# Designing a minibinder for the autoproteolytic subunit of DNA polymerase V

The target is the autoproteolytic subunit of translesion error-prone DNA polymerase V from Allomuricauda.

Target sequence: MTSLKLLPNINCGFPSPAEDFTELRISLDEHFIRDREATFFVRANGHSMEQDGISDGDLLIVDRSIEPYDGCVAVCYVDSEFTVKRVVKKADKVLLVGNRTIEVEEGSELYVWGIVTYAVKKIS

Starting binder: HLTREEALAAARRDGVVADDDPVVDEGDDPDAVPLRLRLYGDYVVIRFRSPDGRFYARVFPIFTIDLR

The predicted pose of the binder on its target:
Amino acid sequence: MTSLKLLPNINCGFPSPAEDFTELRISLDEHFIRDREATFFVRANGHSMEQDGISDGDLLIVDRSIEPYDGCVAVCYVDSEFTVKRVVKKADKVLLVGNRTIEVEEGSELYVWGIVTYAVKKIS
Amino acid sequence: HLTREEALAAARRDGVVADDDPVVDEGDDPDAVPLRLRLYGDYVVIRFRSPDGRFYARVFPIFTIDLR
């Protein structure tokens, strides 16, 4: 269990919720916002990315300092529009996956504006 | 539909940031710790604490993307 240090250490002196909230907030906030000048907040409107856990109305945290990678969810500029897709790299092409899949051939320019790192949901 | 100023005023009213917190638009201290955030219309208001213990607010716009 030594790998479970993502949360505050818990021992016999279990901290009060108020004290835990302060430490937990600092830790989680640093995780969500790594580079403030490259971090953007984007509201998703629509349903095409529900397979990737993104629902209508979710707040997306987008980081423009991260290089695109296979499997990332990204804000892309495609067909003269910004949208959100999962990037899947193949040997000779890149697929932009949502409820619709767009093929981008190798050698074509794919404009990835930024990487979606988190989706924040309002649970009522 | 809130303006930036209305979002900040709401955050002050809710106690998310203090009335006298300076508002920083960019180039803030990278070592400052985000303490609280709350959404107000098309804005996220975040309170930060500098390493020297001073507080300030940032107001980030929320952009909207239609999922295709």
């Amino acid at each position: 269990m030594t790998s479970l240090k993502l949360l505050p250490n818990i021992n016999c002196g279990f901290p009060s919720p108020a004290e835990d909230f302060t430490e937990l907030r600092i830790s989680l906030d640093e995780h969500f916002i790594r580079d403030r000048e490259a971090t953007f907040f984007v509201r998703a409107n629509g349903h095409s990315m529900e397979q990737d856990g993104i629902s209508d109305g979710d707040l997306l945290i987008v980081d423009r300092s991260i290089e695109p990678y296979d499997g990332c969810v990204a804000v892309c500029y495609v067909d003269s529009e910004f949208t959100v897709k999962r990037v899947v790299k193949k040997a000779d092409k890149v697929l932009l996956v949502g409820n619709r899949t767009i093929e981008v051939e190798e050698g074509s320019e794919l404009y990835v504006w930024g990487i979606v790192t988190y989706a924040v949901k309002k649970i009522s | 539909h809130l303006t930036r100023e209305e979002a900040l005023a709401a955050a002050r009213r809710d106690g998310v940031v203090a009335d006298d917190d300076p508002v920083v638009d960019e180039g803030d201290d990278p070592d400052a710790v985000p303490l609280r955030l709350r959404l107000y219309g098309d804005y996220v208001v975040i309170r930060f604490r500098s390493p020297d213990g001073r507080f300030y607010a940032r107001v980030f716009p929320i952009f909207t993307i239609d999922l295709r």

None of these binders has been made or assayed, so every structure and binding effect is a prediction.

## The binder's third and fourth strands

Design 1 has valine in place of Ile62 and phenylalanine in place of Ile65. The calculation disfavors it. Neither it nor the starting binder docks reliably, so contacts offer no explanation.

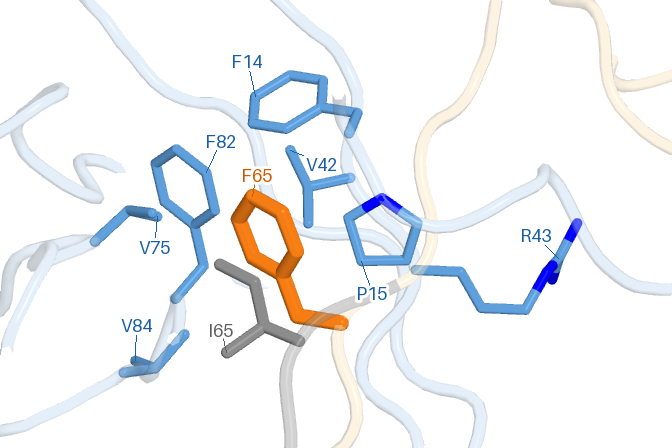
Phenylalanine in place of Ile65 near target Val42, Val75 and Phe82, with the old side chain gray, the new one orange and target residues blue. Here and below, any dashes link polar atoms that lie close in one sampled model; the description keeps to bonds found in a majority of the models.

Design 2 puts glutamate in place of Leu35 and tyrosine in place of Phe60. Predicted affinity increases, making this the baseline, from which further mutations are made. A defined pose emerges, with Tyr60 against the target's Phe41, a natural aromatic partner. Glu35 makes no consistent contact, but either mutation could be responsible.

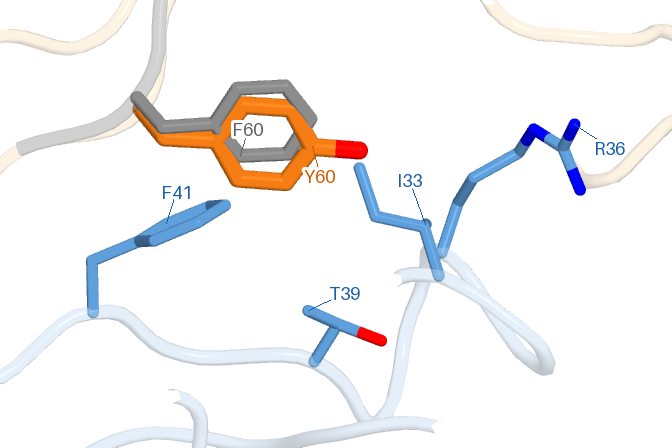
Tyrosine in place of Phe60, with target Thr39 and Phe41.

Design 3 has isoleucine in place of Pro34 and phenylalanine in place of both Ile65 and Leu67. It is disfavored by the calculation, and the pose becomes uncertain. In the baseline, Ile65 and Leu67 pair their backbones with the target's Arg43–Asn45 strand, while their side chains meet nonpolar target residues including Val42, Val75 and Met49. Rings may fit these sites poorly.

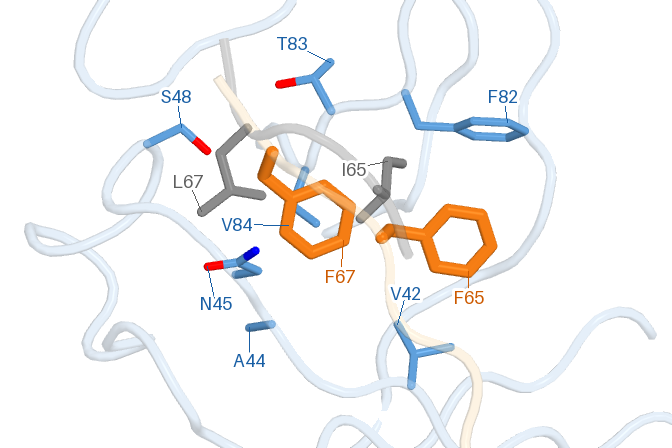
Phenylalanine in place of Ile65 and Leu67, with target Val42, Ala44, Phe82 and Val84.

Design 4 brings valine in place of Leu39, phenylalanine in place of Tyr56 and asparagine in place of Asp66. The calculation favors all three together, and they enter the baseline. Asn66 sheds a charge, keeps the hydrogen bond to the target's Asn45 and adds a backbone bond to its Thr83. That may outweigh Val39's looser contact with the target's Leu59. Position 56 still only grazes the target's Arg36.

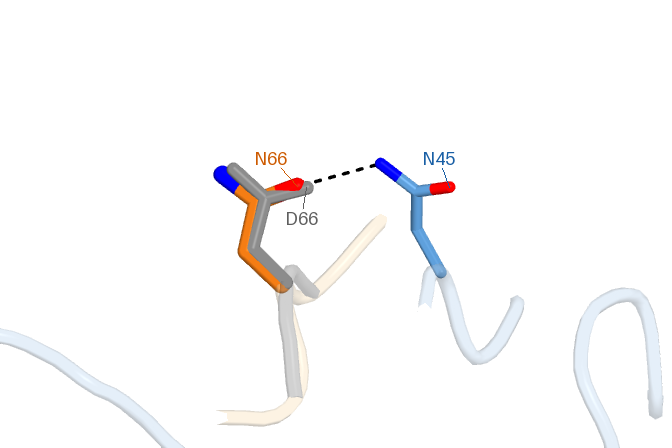
Asparagine in place of Asp66, with target Asn45.

## The first strand and the binder's C-terminus

With lysine in place of Glu26, glutamate in place of Leu37 and leucine in place of Arg68, design 5 shows a decrease in predicted affinity. Leu68 retains the backbone hydrogen bonds but cannot form arginine's salt bridge with the target's Glu81. The binder's Glu37 also sits near the target's Asp29, where like charges probably repel.

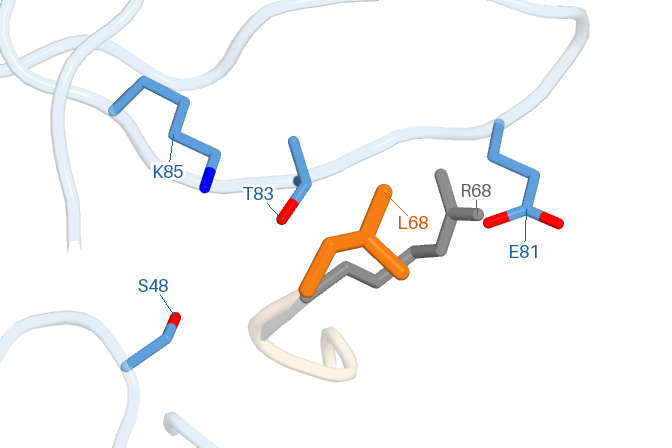
Leucine in place of Arg68, with target Ser48, Glu81, Thr83 and Lys85.

Design 6 has aspartate in place of Glu5, proline in place of Asp19, methionine in place of Leu37 and serine in place of Asp52. Predicted affinity increases, and all four are carried forward. None of these positions touches the target consistently, before or after. The binder's Arg58 now rests against the target's Arg36, but contacts leave the gain largely unexplained.

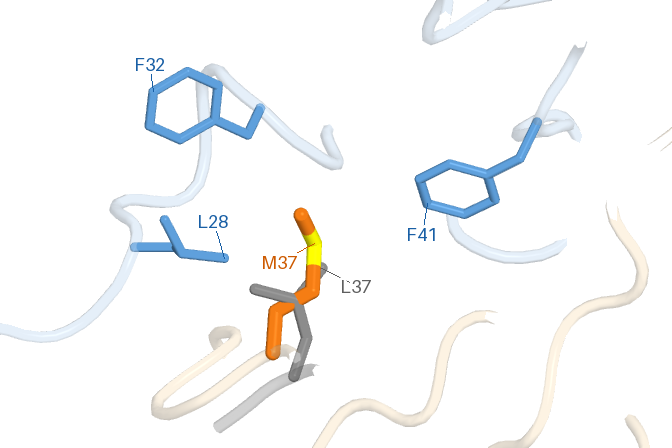
Methionine in place of Leu37, with target Leu28, Phe32 and Phe41.

Design 7 combines isoleucine in place of Pro34 with leucine in place of both Glu35 and Ile65. The calculation strongly disfavors it. Leu65 keeps isoleucine's partners, and positions 34 and 35 even gain contacts. However, the binder's Asp28 and Phe56 lose the target's Arg36, suggesting that the cost lies in a shift elsewhere.

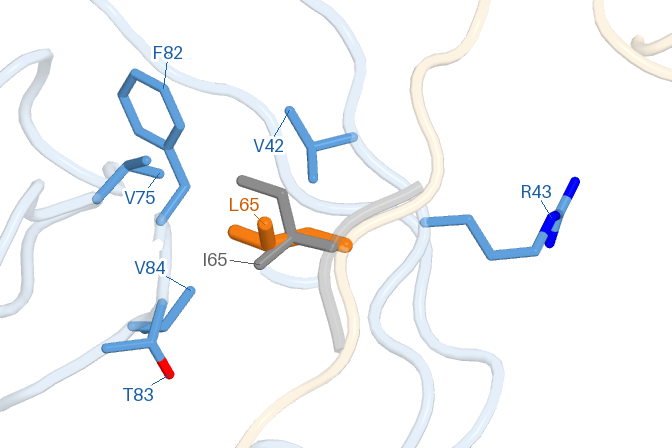
Leucine in place of Ile65, with target Val42, Val75, Phe82 and Thr83.

## The target's strand from Phe41 to Asn45

Design 8 places glutamate in place of Asp28 and tyrosine in place of both Ile62 and Ile65. Predicted affinity decreases sharply, and no dependable pose remains. The baseline's Ile62 nestles among the target's Phe41, Val42, Arg43 and Leu59. Tyrosines, longer and tipped with hydroxyls, may be hard to accommodate there and at position 65.

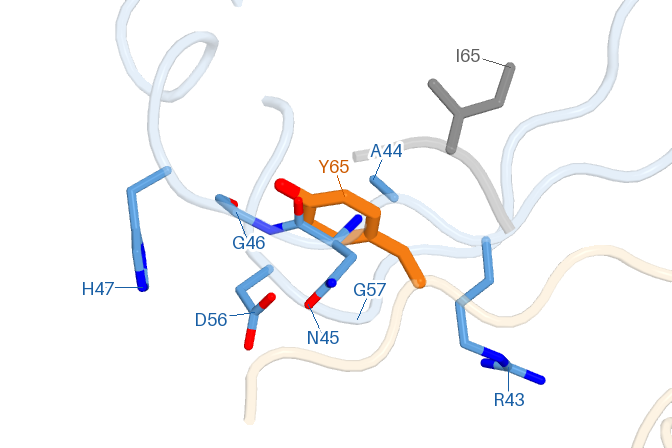
Tyrosine in place of Ile65, laid onto the earlier design's pose, with target Arg43, Ala44 and Asn45.

Design 9 has isoleucine in place of Pro34, tyrosine in place of Ile62 and phenylalanine in place of Leu67. It is heavily disfavored by the calculation. Docking is again uncertain. Leu67 ordinarily fits against the target's Ala44, Gly46, Met49 and Val84, and enlarging both it and Ile62 plausibly disturbs the strand pairing between them.

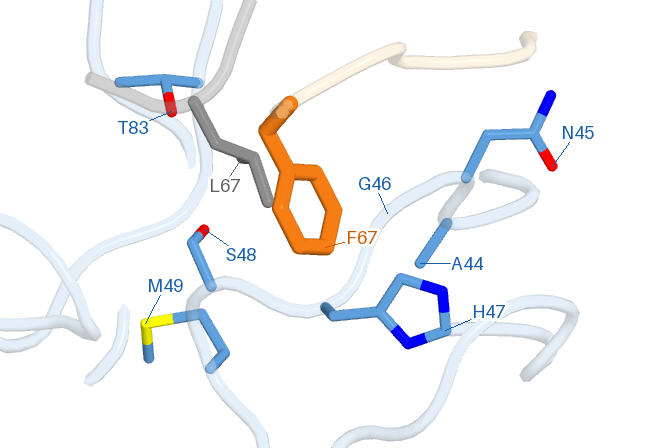
Phenylalanine in place of Leu67, with target Ala44, Asn45, Gly46 and Met49.

## The target's surface from Ser27 to Glu37

Design 10 introduces tyrosine in place of Val33 and threonine in place of Ser50. Predicted affinity increases, and the baseline takes both. Valine only brushed the target's Glu30, whereas tyrosine reaches its Ser27 and Asp29, and the binder's Gly27 gains a backbone hydrogen bond to the target's Arg36. A large, partly polar ring seems suited to this polar surface. Position 50 stays out of contact, though an indirect contribution is possible.

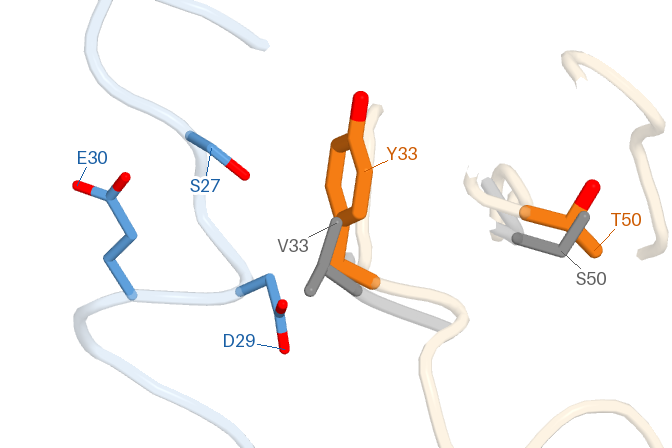
Tyrosine in place of Val33, with target Ser27, Asp29 and Glu30.

Design 11 has alanine in place of Pro30, phenylalanine in place of Leu67 and tyrosine in place of Arg68. The decrease in predicted affinity is large. Phe67 keeps leucine's contacts, but Tyr68 offers the target's Glu81 a hydrogen bond instead of a salt bridge, and the backbone bonds at position 68 disappear. Tyr33 also loses its partners, so both regions probably suffer.

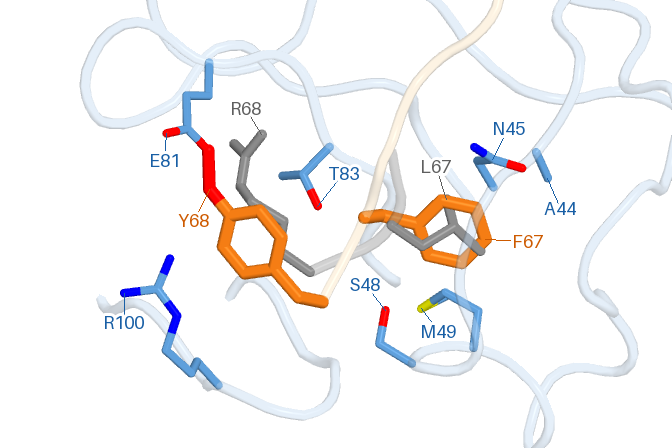
Phenylalanine in place of Leu67 and tyrosine in place of Arg68, with target Ala44, Met49 and Glu81.

Glutamate in place of Pro30 and aspartate in place of Phe63 give design 12, which the calculation strongly disfavors. Position 63 still pairs with the backbone of the target's Phe41 and Arg43. Glu30 gains a backbone bond to the target's Arg36, but the binder's Gly27 and Asp29 lose theirs. Removing the rigid proline may rearrange this loop.

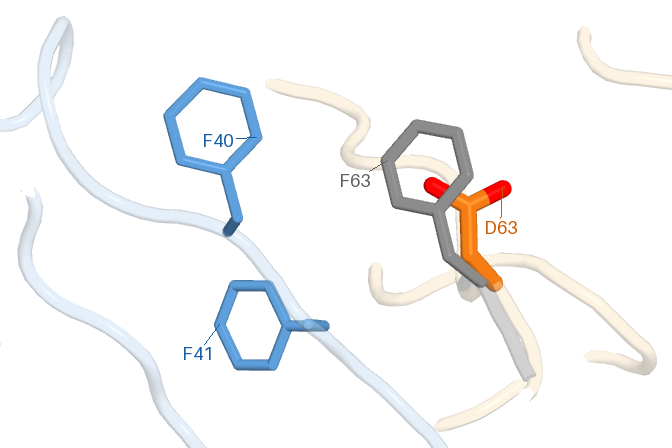
Aspartate in place of Phe63, with target Phe40 and Phe41.

Design 13 carries leucine in place of Pro34 and serine in place of Asn66. Predicted affinity decreases steeply. Leu34 keeps proline's contact with the target's Asp29 but not with its Leu28. Serine, perhaps too short, loses the hydrogen bond to the target's Asn45. Either loss could matter.

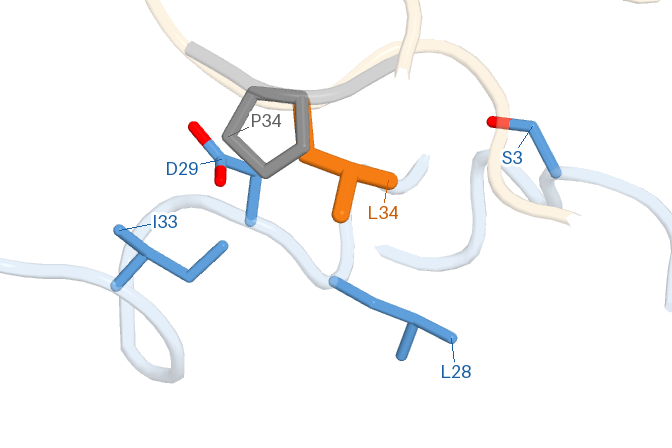
Leucine in place of Pro34, with target Leu28, Asp29 and Ile33.

Design 14 has lysine in place of Glu26, phenylalanine in place of Arg36, arginine in place of Gly41 and glutamine in place of Phe56. It is disfavored by a wide margin in the calculation. Like charges no longer meet at the target's Glu37, and the binder's Arg41 and Gln56 form new hydrogen bonds. Losses apparently dominate: position 36 leaves the target's Met1, and the binder's Gly27 and Asp28 release the target's Arg36.

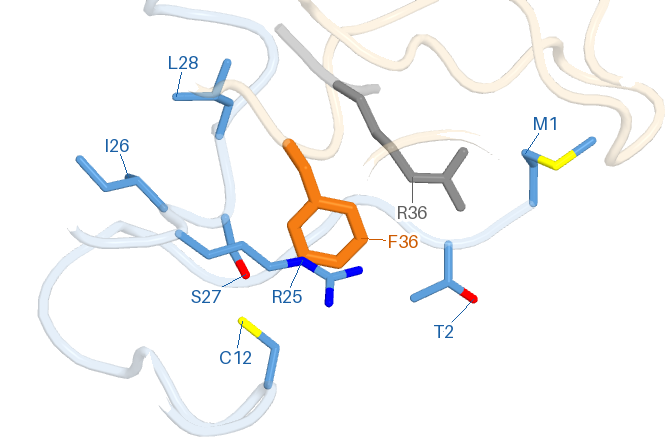
Phenylalanine in place of the binder's Arg36, with target Met1, Thr2 and Arg25.

## The target's Asn45 and its neighbors

For design 15, with valine in place of Met37 and tyrosine in place of Asn66, predicted affinity decreases greatly. Tyr66 lies against the target's Asn45 without asparagine's hydrogen bond, and Val37 loses methionine's faint contact with the target's Phe41. Tyr33's contacts vanish too, possibly adding to the cost.

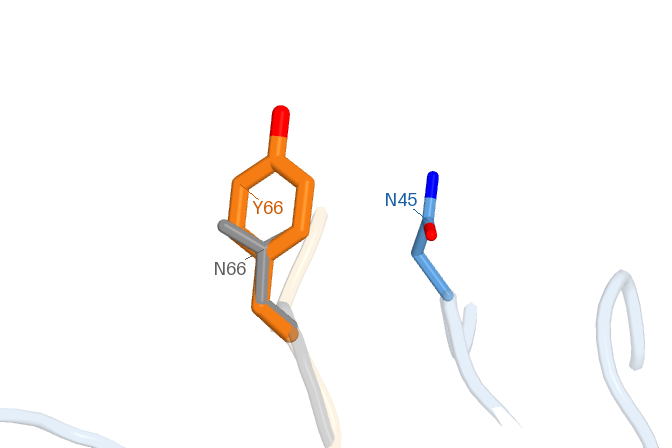
Tyrosine in place of Asn66, with target Asn45.

Design 16 has isoleucine in place of Arg36, tyrosine in place of Ile62, glutamine in place of Asn66 and glutamate in place of Arg68. The calculation strongly disfavors it, and cannot settle on a pose. Glutamate would put a negative charge where arginine met the target's Glu81. Tyr62 is also suspect, since every design containing it docks unreliably.

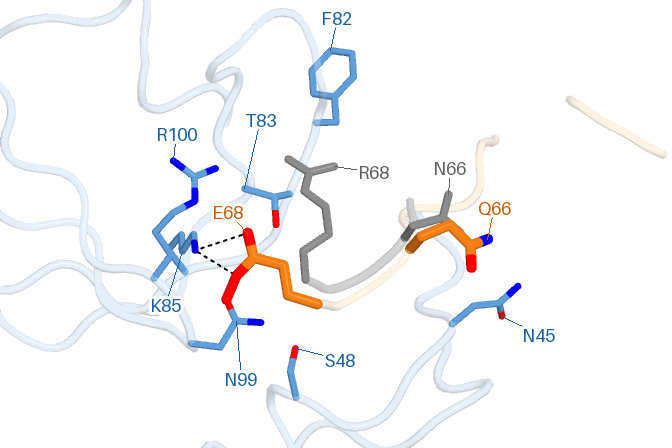
Glutamate in place of Arg68 and glutamine in place of Asn66, with target Asn45, Thr83 and Lys85.

## The binder's sheet against the target

Design 17 uses leucine in place of Phe48 and glutamine in place of Arg58. A large decrease in predicted affinity follows. Gln58 replaces a like-charge approach to the target's Arg36 with a hydrogen bond, but gives up the salt bridge to its Glu37. The smaller Leu48 no longer reaches the target's Ile33. These losses seem to outweigh a new salt bridge from the binder's Asp28 to the target's Arg36.

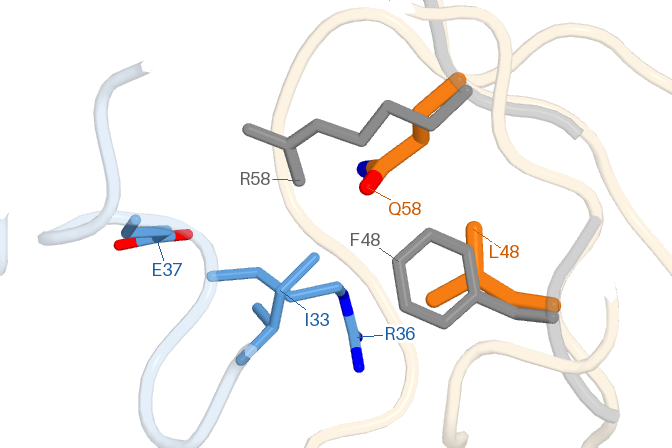
Glutamine in place of Arg58 and leucine in place of Phe48, with target Ile33, Arg36 and Glu37.

Design 18 has isoleucine in place of both Ala32 and Pro34, tyrosine in place of Arg36 and glutamine in place of Leu67. The calculation weighs heavily against it. Gln67 gains hydrogen bonds but abandons the target's Ala44 and Met49, probably a poor trade at a nonpolar site. Ile32 meets the target's Arg36, while positions 34 and 36 lose its Asp29 and Met1, respectively.

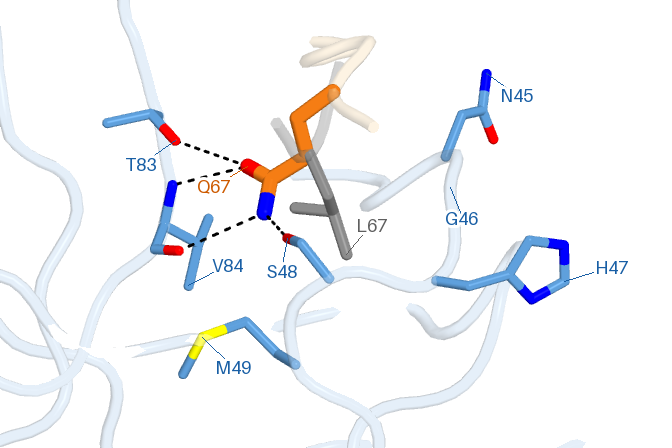
Glutamine in place of Leu67, with target Ser48, Met49, Thr83 and Val84.

Design 19 puts histidine in place of Tyr33, leucine in place of Met37 and isoleucine in place of Val44. Predicted affinity decreases substantially. Ile44 still meets the target's Phe41, and Leu37 touches its Leu28. His33 trades the target's Ser27 and Asp29 for Glu30, the residue valine once brushed, suggesting that tyrosine's reach matters.

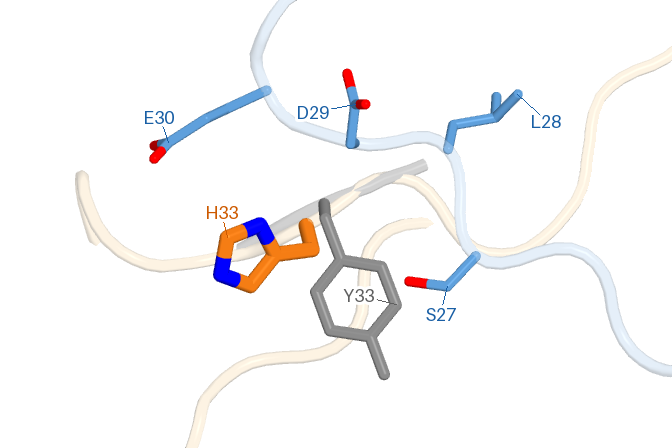
Histidine in place of Tyr33, with target Ser27, Asp29 and Glu30.

## What the predictions favor

Design 10 is the best overall, with a confidently modelled interface and a predicted affinity far above the starting binder's.

Its sequence: HLTRDEALAAARRDGVVAPDDPVVDEGDDPDAYPERMRVYGDYVVIRFRTPSGRFFARVYPIFTINLR

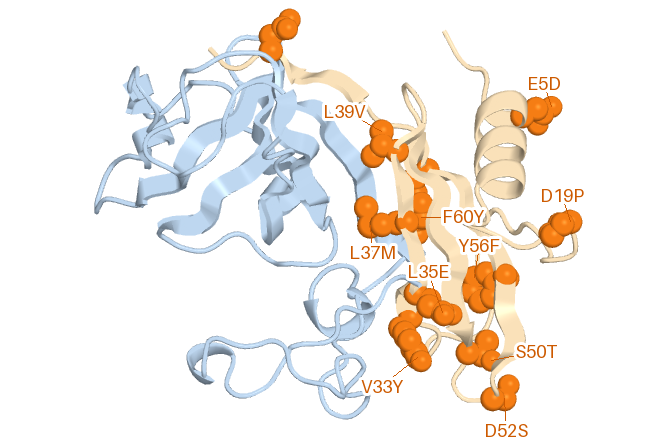
The final complex, with the target pale blue, the binder pale orange and side chains that differ from the start as orange spheres.

The predictions favor a binder that pairs with the target's Phe41–Asn45 backbone through positions 63, 65 and 67. Aliphatic side chains fill the adjoining sites: isoleucine at 62 and 65, leucine at 67. Asn66 supplies a hydrogen bond to the target's Asn45, and Arg68 a positive charge for its Glu81.

On the binder's sheet, Val44, Ile46 and Tyr60 cover the target's Phe41, Phe48 reaches its Ile33, and Arg58 pairs with its Glu37. The binder's Tyr33 and Pro34 lie along the target's Ser27–Asp29, while the backbone of binder residues 27–29 holds the target's Arg36.

The calculation disfavors designs with rings at 62, 65 or 67, without the arginines at 36, 58 or 68, or without the prolines at 30 or 34. Since mutations always come in groups, these preferences are inferred, and even a gained contact does not ensure higher predicted affinity.